# A minibinder for a bacterial thiamine pyrophosphate-binding protein

Let's begin with an arginine. It sits on a helix of our target, a bacterial thiamine pyrophosphate-binding protein, where two aspartates and a tyrosine from the starting binder gather around it.

Here is the target: MTTTVGQYLLDRLKDYGVRHVFGVPGDYNLEFLDLIEDDPGLEWVGNCNELNGAYASDGYGRINSMAALVTTFGVGELSAINGVAGSYAESVPVVKIVGMPSRNASINRRYMHHTLGDGEFMKFYDMYRAITVARTVLNKQNAKSEIDRVLAECALHKKPVYIGIPADVAHLSIDVSTPMIYKPKSDKKS

And here is the 64-residue starting binder: MKTYTFEEAYEVLKPSLDPEDLAYLRKNVPAAPSKERAREIVKYYGVYATPAQRDAVDSLLRLA

Computed backbone of the complex, before any changes:
């Protein structure tokens, strides 16, 4: 069975009970947002800013099994951090999904005047270590196993997780014919 | 904790990196103009690594 990286993530979110996705569109998440808008099982709920999106996701995750928050790389990750930190402190299962610069553009575009090079997206990724129980950045090769792992950690611990999706990765095709590998240690909800 | 050589670490990372990314890492970490740049390259590609591959990333960071 073949799907895209982005659609696999959305399908697994729906398996965990997500029906509404909160957030703010940005330059690096537009292809992923197209998948949300095209998915008849999901509703995109746009927010005024990333912090409002984080608060909305927190509220959703308190009454639902899981919440999804979509932002973009950069200042928006700083804006959302207080909301996600609150969800961490109060054990609310929020999946923070971050549109990141294209993988090839980030590596191959090293301009002296560019202030948002490779190191900048690592800074935000590293900051979320303290307020999430699992983090990943997706590519074609790791998408199935890392999506399965990170969402399972979110559901198990009922705490935020971080999934980065480079702009050029969301539509990449992956084969998901093999059964999902799940961590069976703490299967209290099944 | 396991310590890998450069070639062993690249091989451990192979399942989680696209072949062009693996080739870029293999070529440009040893050829980097500084240890700081080599570590940036390793950190960037290390974000794709699974937890099982973390010792390989750490080995590259120590060797860079």
């Amino acid at each position: 069975m073949t799907t895209t990286v982005g659609q696999y993530l959305l399908d697994r979110l729906k398996d965990y009970g997500v029906r509404h996705v909160f957030g703010v569109p940005g330059d690096y998440n537009l292809e992923f947002l197209d998948l949300i808008e095209d998915d008849p099982g999901l509703e995109w709920v746009g927010n005024c800013n990333e912090l409002n999106g984080a608060y909305a996701s927190d509220g959703y995750g308190r009454i639902n099994s899981m919440a999804a928050l979509v932002t973009t790389f950069g200042v928006g990750e700083l804006s959302a951090i207080n909301g996600v930190a609150g969800s961490y402190a109060e054990s609310v299962p929020v999946v923070k999904i971050v549109g990141m610069p294209s993988r090839n553009a980030s590596i191959n575009r090293r301009y002296m005047h560019h202030t948002l090079g490779d190191g900048e997206f690592m800074k935000f990724y590293d900051m979320y270590r303290a307020i999430t129980v699992a983090r990943t950045v997706l590519n074609k090769q790791n998408a199935k196993s890392e999506i399965d792992r990170v969402l399972a950690e979110c559901a198990l611990h009922k705490k935020p997780v971080y999934i980065g999706i480079p702009a050029d990765v969301a539509h990449l095709s992956i084969d998901v014919s093999t059964p999902m590998i799940y961590k069976p240690k703490s299967d209290k909800k099944s | 904790m396991k310590t890998y050589t450069f070639e062993e670490a690249y091989e451990v990372l192979k399942p989680s990196l696209d072949p062009e990314d693996l080739a870029y890492l293999r070529k440009n970490v040893p050829a980097a103009p500084s240890k700081e740049r080599a570590r940036e390259i390793v950190k960037y590609y290390g974000v794709y690594a699974t937890p099982a591959q973390r010792d390989a990333v750490d080995s590259l960071l120590r060797l860079a």

That arginine is R103. Every residue I number above 100 belongs to the target, and the rest to the binder. Nothing here is measured: the structures are computed, and each effect on binding is a prediction model's judgment of the interface.

## Around the target's R103 and N139

Trial 1 makes L17Q and D18P in the binder's first loop, and predicted binding is weaker. L17 only grazes the target, but D18 has a salt bridge to R103 and a backbone hydrogen bond to Q141. The variant cannot be placed reliably. Proline removes both charge and backbone NH, a plausible cost, though L17Q may contribute.

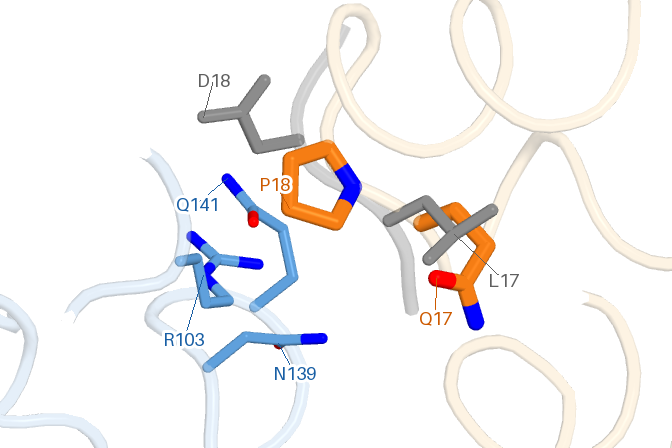
D18P and L17Q near R103, N139 and Q141, with old side chains gray, new ones orange and target residues blue. The close-ups each come from a single predicted structure, whose polar contacts are dashed; the description keeps to bonds found in a majority of the models.

Trial 2 pairs K43R with T50V, and predicted affinity increases. Position 43, on helix 3, still brushes M122, and loop position 50 still rests against E146. The binder shifts, but these contacts don't explain the gain. This becomes the current lead.

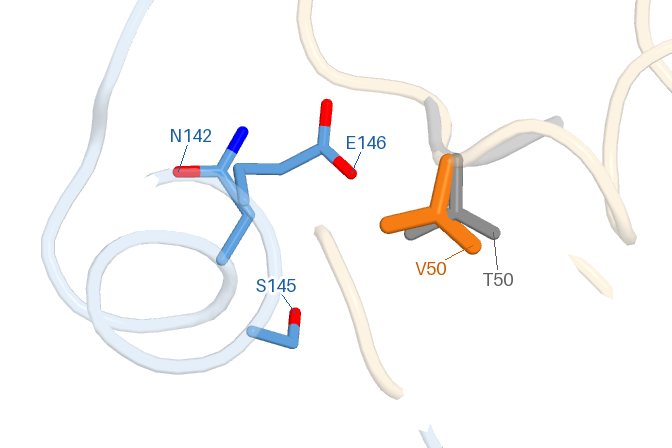
T50V beside the target's N142, S145 and E146.

Trial 3, P15N with Y48L, is disfavored by the calculation. Position 15, on helix 1, loses its faint touch on Q141. On helix 3, leucine keeps Y48's contacts with V137 and N139 but trades L138 for R103. The binder moves, gaining hydrogen bonds from D21 and R37 while losing the one from S16 to N139. Perhaps leucine fills this spot less well than a ring.

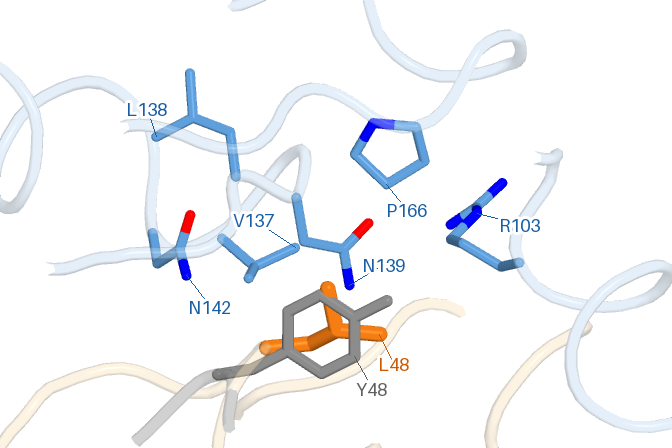
Y48L among the target's R103, V137, L138 and N139.

Trial 4 combines D21T, E40D, R43W and Y48W, and predicted binding is far weaker. Of the four original residues, only Y48 is substantially engaged, lying along V137, L138 and N139. Tryptophan may be too bulky there, but the model finds no dependable arrangement to inspect.

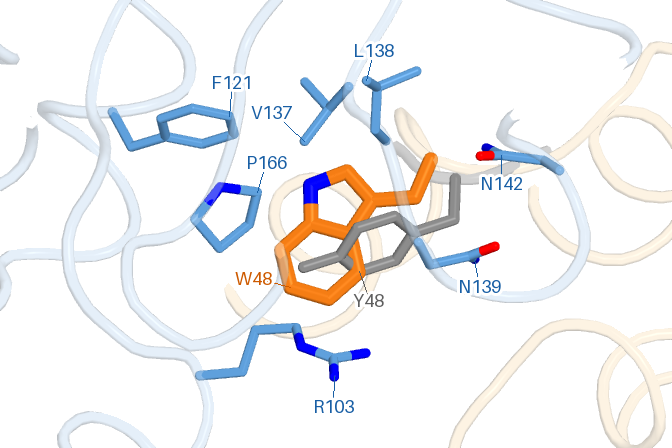
Y48W with the target's F121, V137, L138 and N139.

Trial 5 brings Y24F and A52S, and the design is more likely to bind, by the model. Position 24, on helix 2, loses contact with R110, while 52, on helix 4, has no steady partner either way. The salt bridge from D18 to R103 also goes. The contacts leave this gain unexplained, and both substitutions carry forward.

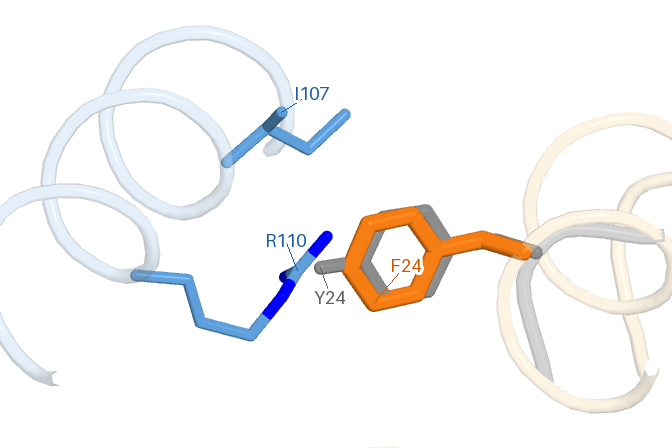
Y24F near the target's I107 and R110.

Trial 6 makes D18K, R37A, Y48F and P51L, and predicted affinity decreases sharply. Beforehand, D18 and R37 touch the target lightly, Y48 lies against V137 through N139, and P51 meets R149. Afterward, the binder's placement is uncertain. Lysine near R103 could be repelled, but we cannot separate four substitutions.

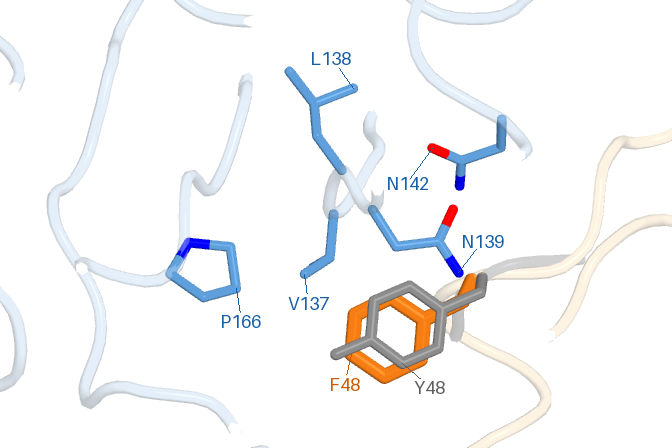
Y48F laid onto the earlier design's pose, near the target's V137, L138, N139 and P166.

Trial 7 makes F6M, P15H, F24Y and Y48F, and predicted binding is stronger. On helix 1, position 6 still lacks a steady partner and 15 still skims Q141. The restored Y24 meets I107. F48 keeps tyrosine's contacts, including the backbone hydrogen bond to N142, and adds R103 and P166. Meanwhile, D18 regains its salt bridge and hydrogen-bonds to the K140 backbone. Shedding the hydroxyl may let ring 48 settle more snugly, though no substitution is isolated. All four enter the current lead.

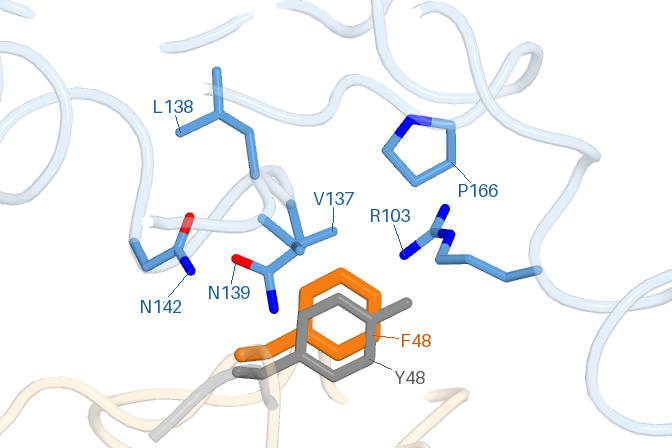
Y48F among the target's R103, V137, L138, N139 and P166.

## The flanks at the target's E146 and I107

Trial 8 is a single substitution, V50A, and the calculation favors it. Valine presses against E146, whereas alanine hardly reaches it. My inference is that a smaller side chain avoids crowding a carboxylate that prefers to stay in water. We keep A50.

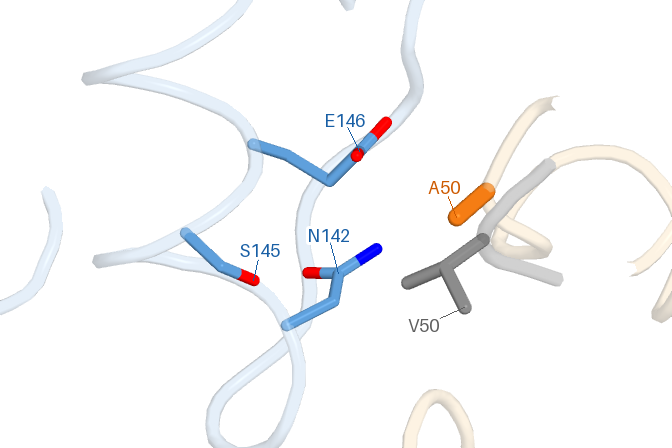
V50A beside the target's N142, S145 and E146.

Trial 9, K14Q with Y24I, is far less likely to bind, by the model. Position 14, on helix 1, grazes Q141 either way, but isoleucine loses Y24's contact with I107. Shorter reach may matter, yet F24 also lacked steady contact in a favored design, so that explanation is incomplete.

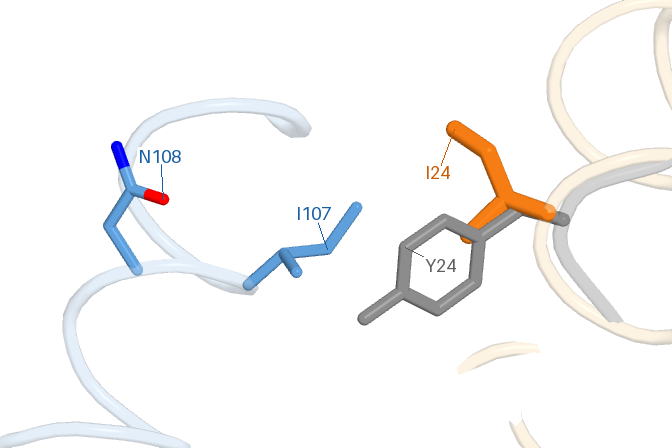
Y24I near the target's I107 and N108.

Trial 10 introduces K14F, S16T, R43G and A50Y, and predicted binding is much weaker. S16 had a backbone hydrogen bond to N139, and the others only glancing contacts. Now no convincing bound arrangement emerges. Tyrosine might crowd E146, and glycine might loosen helix 3.

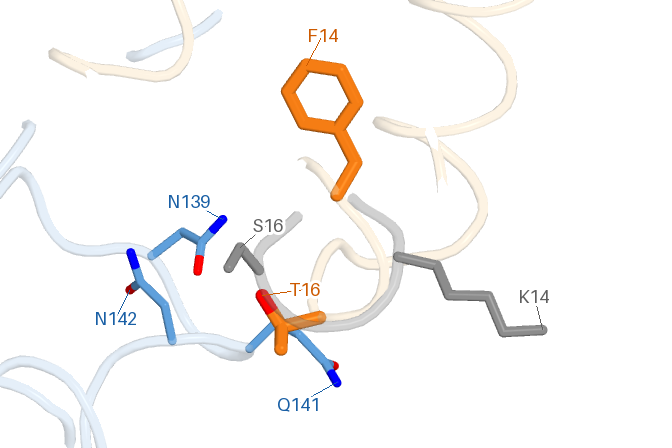
S16T and K14F laid onto the earlier design's pose, beside the target's N139, Q141 and N142.

With Y45A and A50E in trial 11, predicted affinity decreases steeply. On helix 3, Y45's contact with I107 gives way to alanine against Y111. E50 hydrogen-bonds to S145 but puts negative charge beside E146. The binder shifts, gaining salt bridges to R110 while D18 loses its bonds to the K140 and Q141 backbone. Both repulsion and the missing ring could contribute.

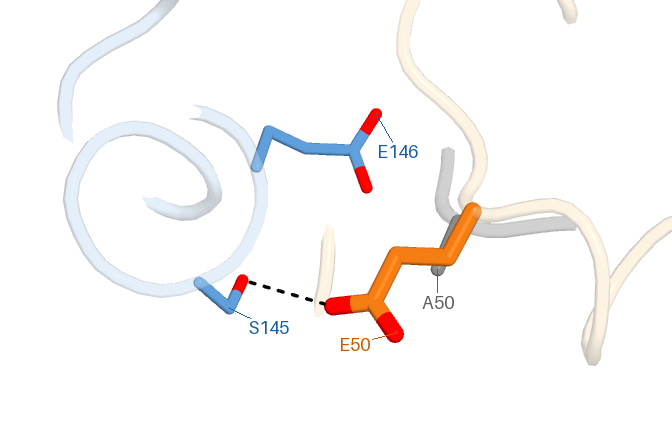
A50E next to the target's S145 and E146.

## The surface around the target's V137 and F121

Trial 12 makes K14N and F48Y, and the calculation strongly disfavors it. Position 14 keeps its slight touch on Q141, while tyrosine at 48 gives up R103 and P166. That mirrors trial 7 and suggests the hydroxyl fits poorly, although K14N may share responsibility.

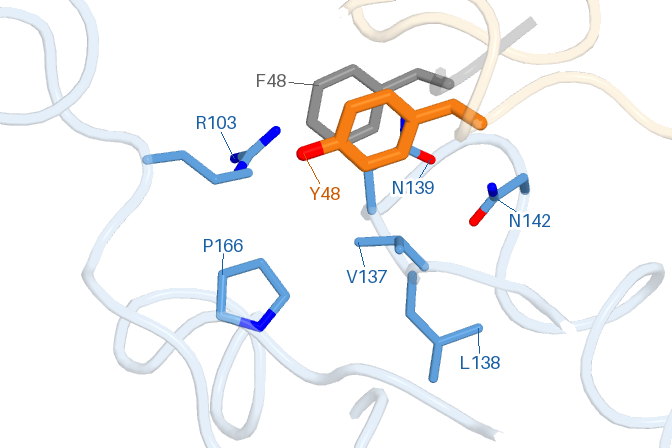
F48Y among the target's R103, V137, N139 and P166.

In trial 13, D18A and V47Y make predicted binding far weaker. Alanine loses the R103 salt bridge and the K140 contacts. V47, on helix 3, nestles among F121, M122, Y125 and V137; tyrosine reaches D126 for a hydrogen bond but leaves F121 and V137. New salt bridges from E20 and E40 apparently cannot compensate for disturbing both patches.

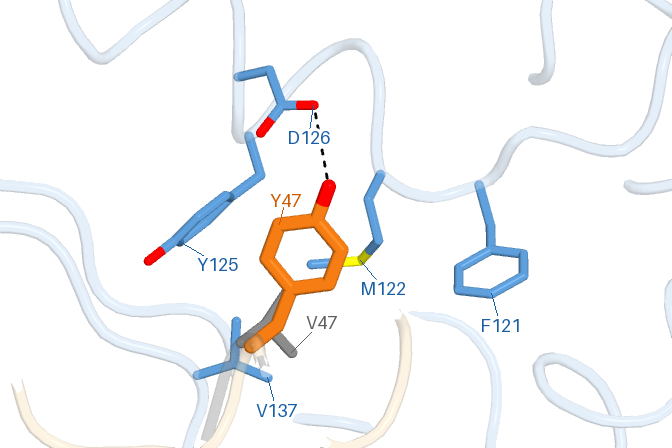
V47Y with the target's F121, M122, Y125, D126 and V137.

Trial 14 pairs Y44D with A49I, and predicted affinity decreases greatly. Y44, on helix 3, spans S106, I107 and F121, whereas aspartate merely brushes L116. Loop position 49 stays marginal to E146. The binder shifts, and D18 lets go of K140. A short, charged side chain probably cannot replace a ring on this largely nonpolar surface.

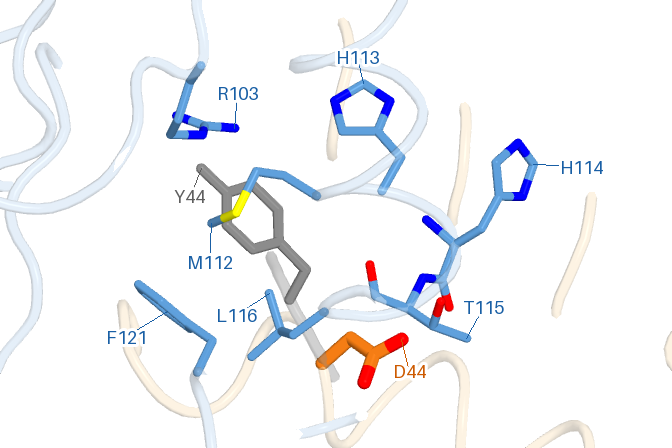
Y44D near the target's R103, H113, L116 and F121.

Trial 15 combines L17F, D18K, R43K and Y44W, giving a design much less likely to bind, by the model. L17 and R43 were peripheral, but D18 held R103 and Y44 covered I107 and F121. The variant has no trustworthy placement, so charge reversal and the larger ring remain only suspects.

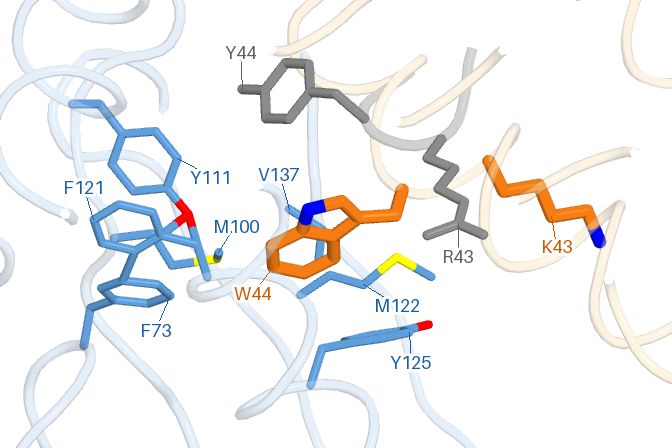
Y44W and R43K near the target's Y111, F121, M122 and Y125.

## Binder helices 3 and 4 against I107 and R149

Trial 16, I41M with P51Y, is heavily disfavored by the calculation. Methionine exchanges I41's contact with I107 for light touches on H113 and L116. Tyrosine, on helix 4, stays against R149 and adds a backbone hydrogen bond to E146. The binder moves, however, and D18 loses contacts with N139 and K140, which may outweigh that addition.

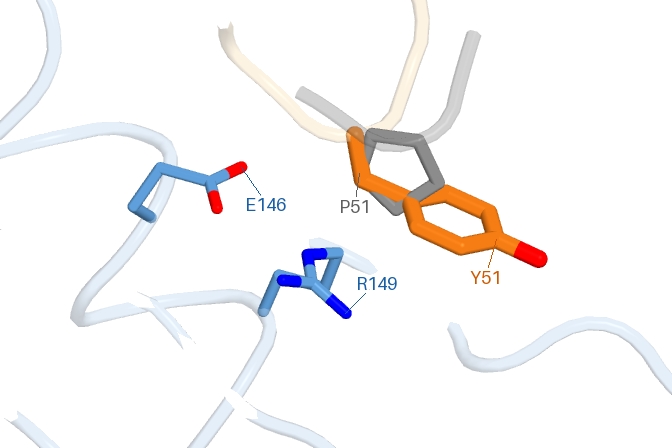
P51Y beside the target's E146 and R149.

## The interface as a whole

The best design is the one from trial 8, with a confidently modelled interface and far stronger predicted binding than the start. It carries F6M, P15H, K43R, Y48F, T50A and A52S.

Here is its sequence: MKTYTMEEAYEVLKHSLDPEDLAYLRKNVPAAPSKERAREIVRYYGVFAAPSQRDAVDSLLRLA

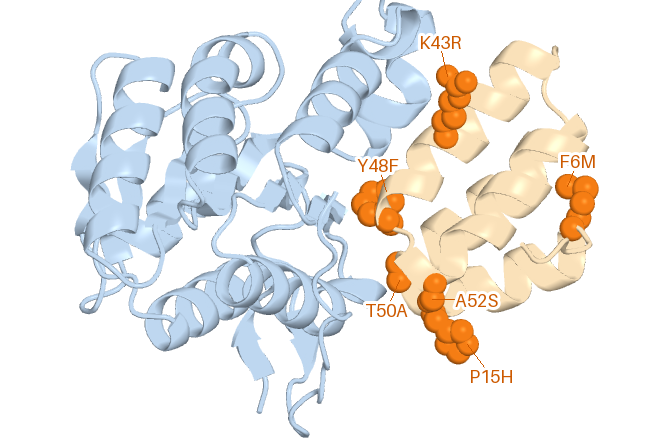
The final complex, with the target pale blue, the binder pale orange and side chains that differ from the start as orange spheres.

So what does this target want? Most substitutions come in groups, so these lessons are inferences. The predictions favor a nonpolar face on helix 3: phenylalanine at 48 against R103, V137 and P166, compact valine at 47 by F121 and Y125, and tyrosine at 44. Around I107, they favor keeping Y24, I41 and Y45.

They also favor aspartate at 18, which joins D21 at R103 and bonds to the backbone of K140 and Q141. S16 at N139, E40 at R110 and P51 at R149 add further contacts. At 50, beside E146, small alanine is preferred. Designs fare worse in the calculation when they remove the acid at 18, enlarge 47, replace the tyrosine at 44, or put bulk or negative charge at 50.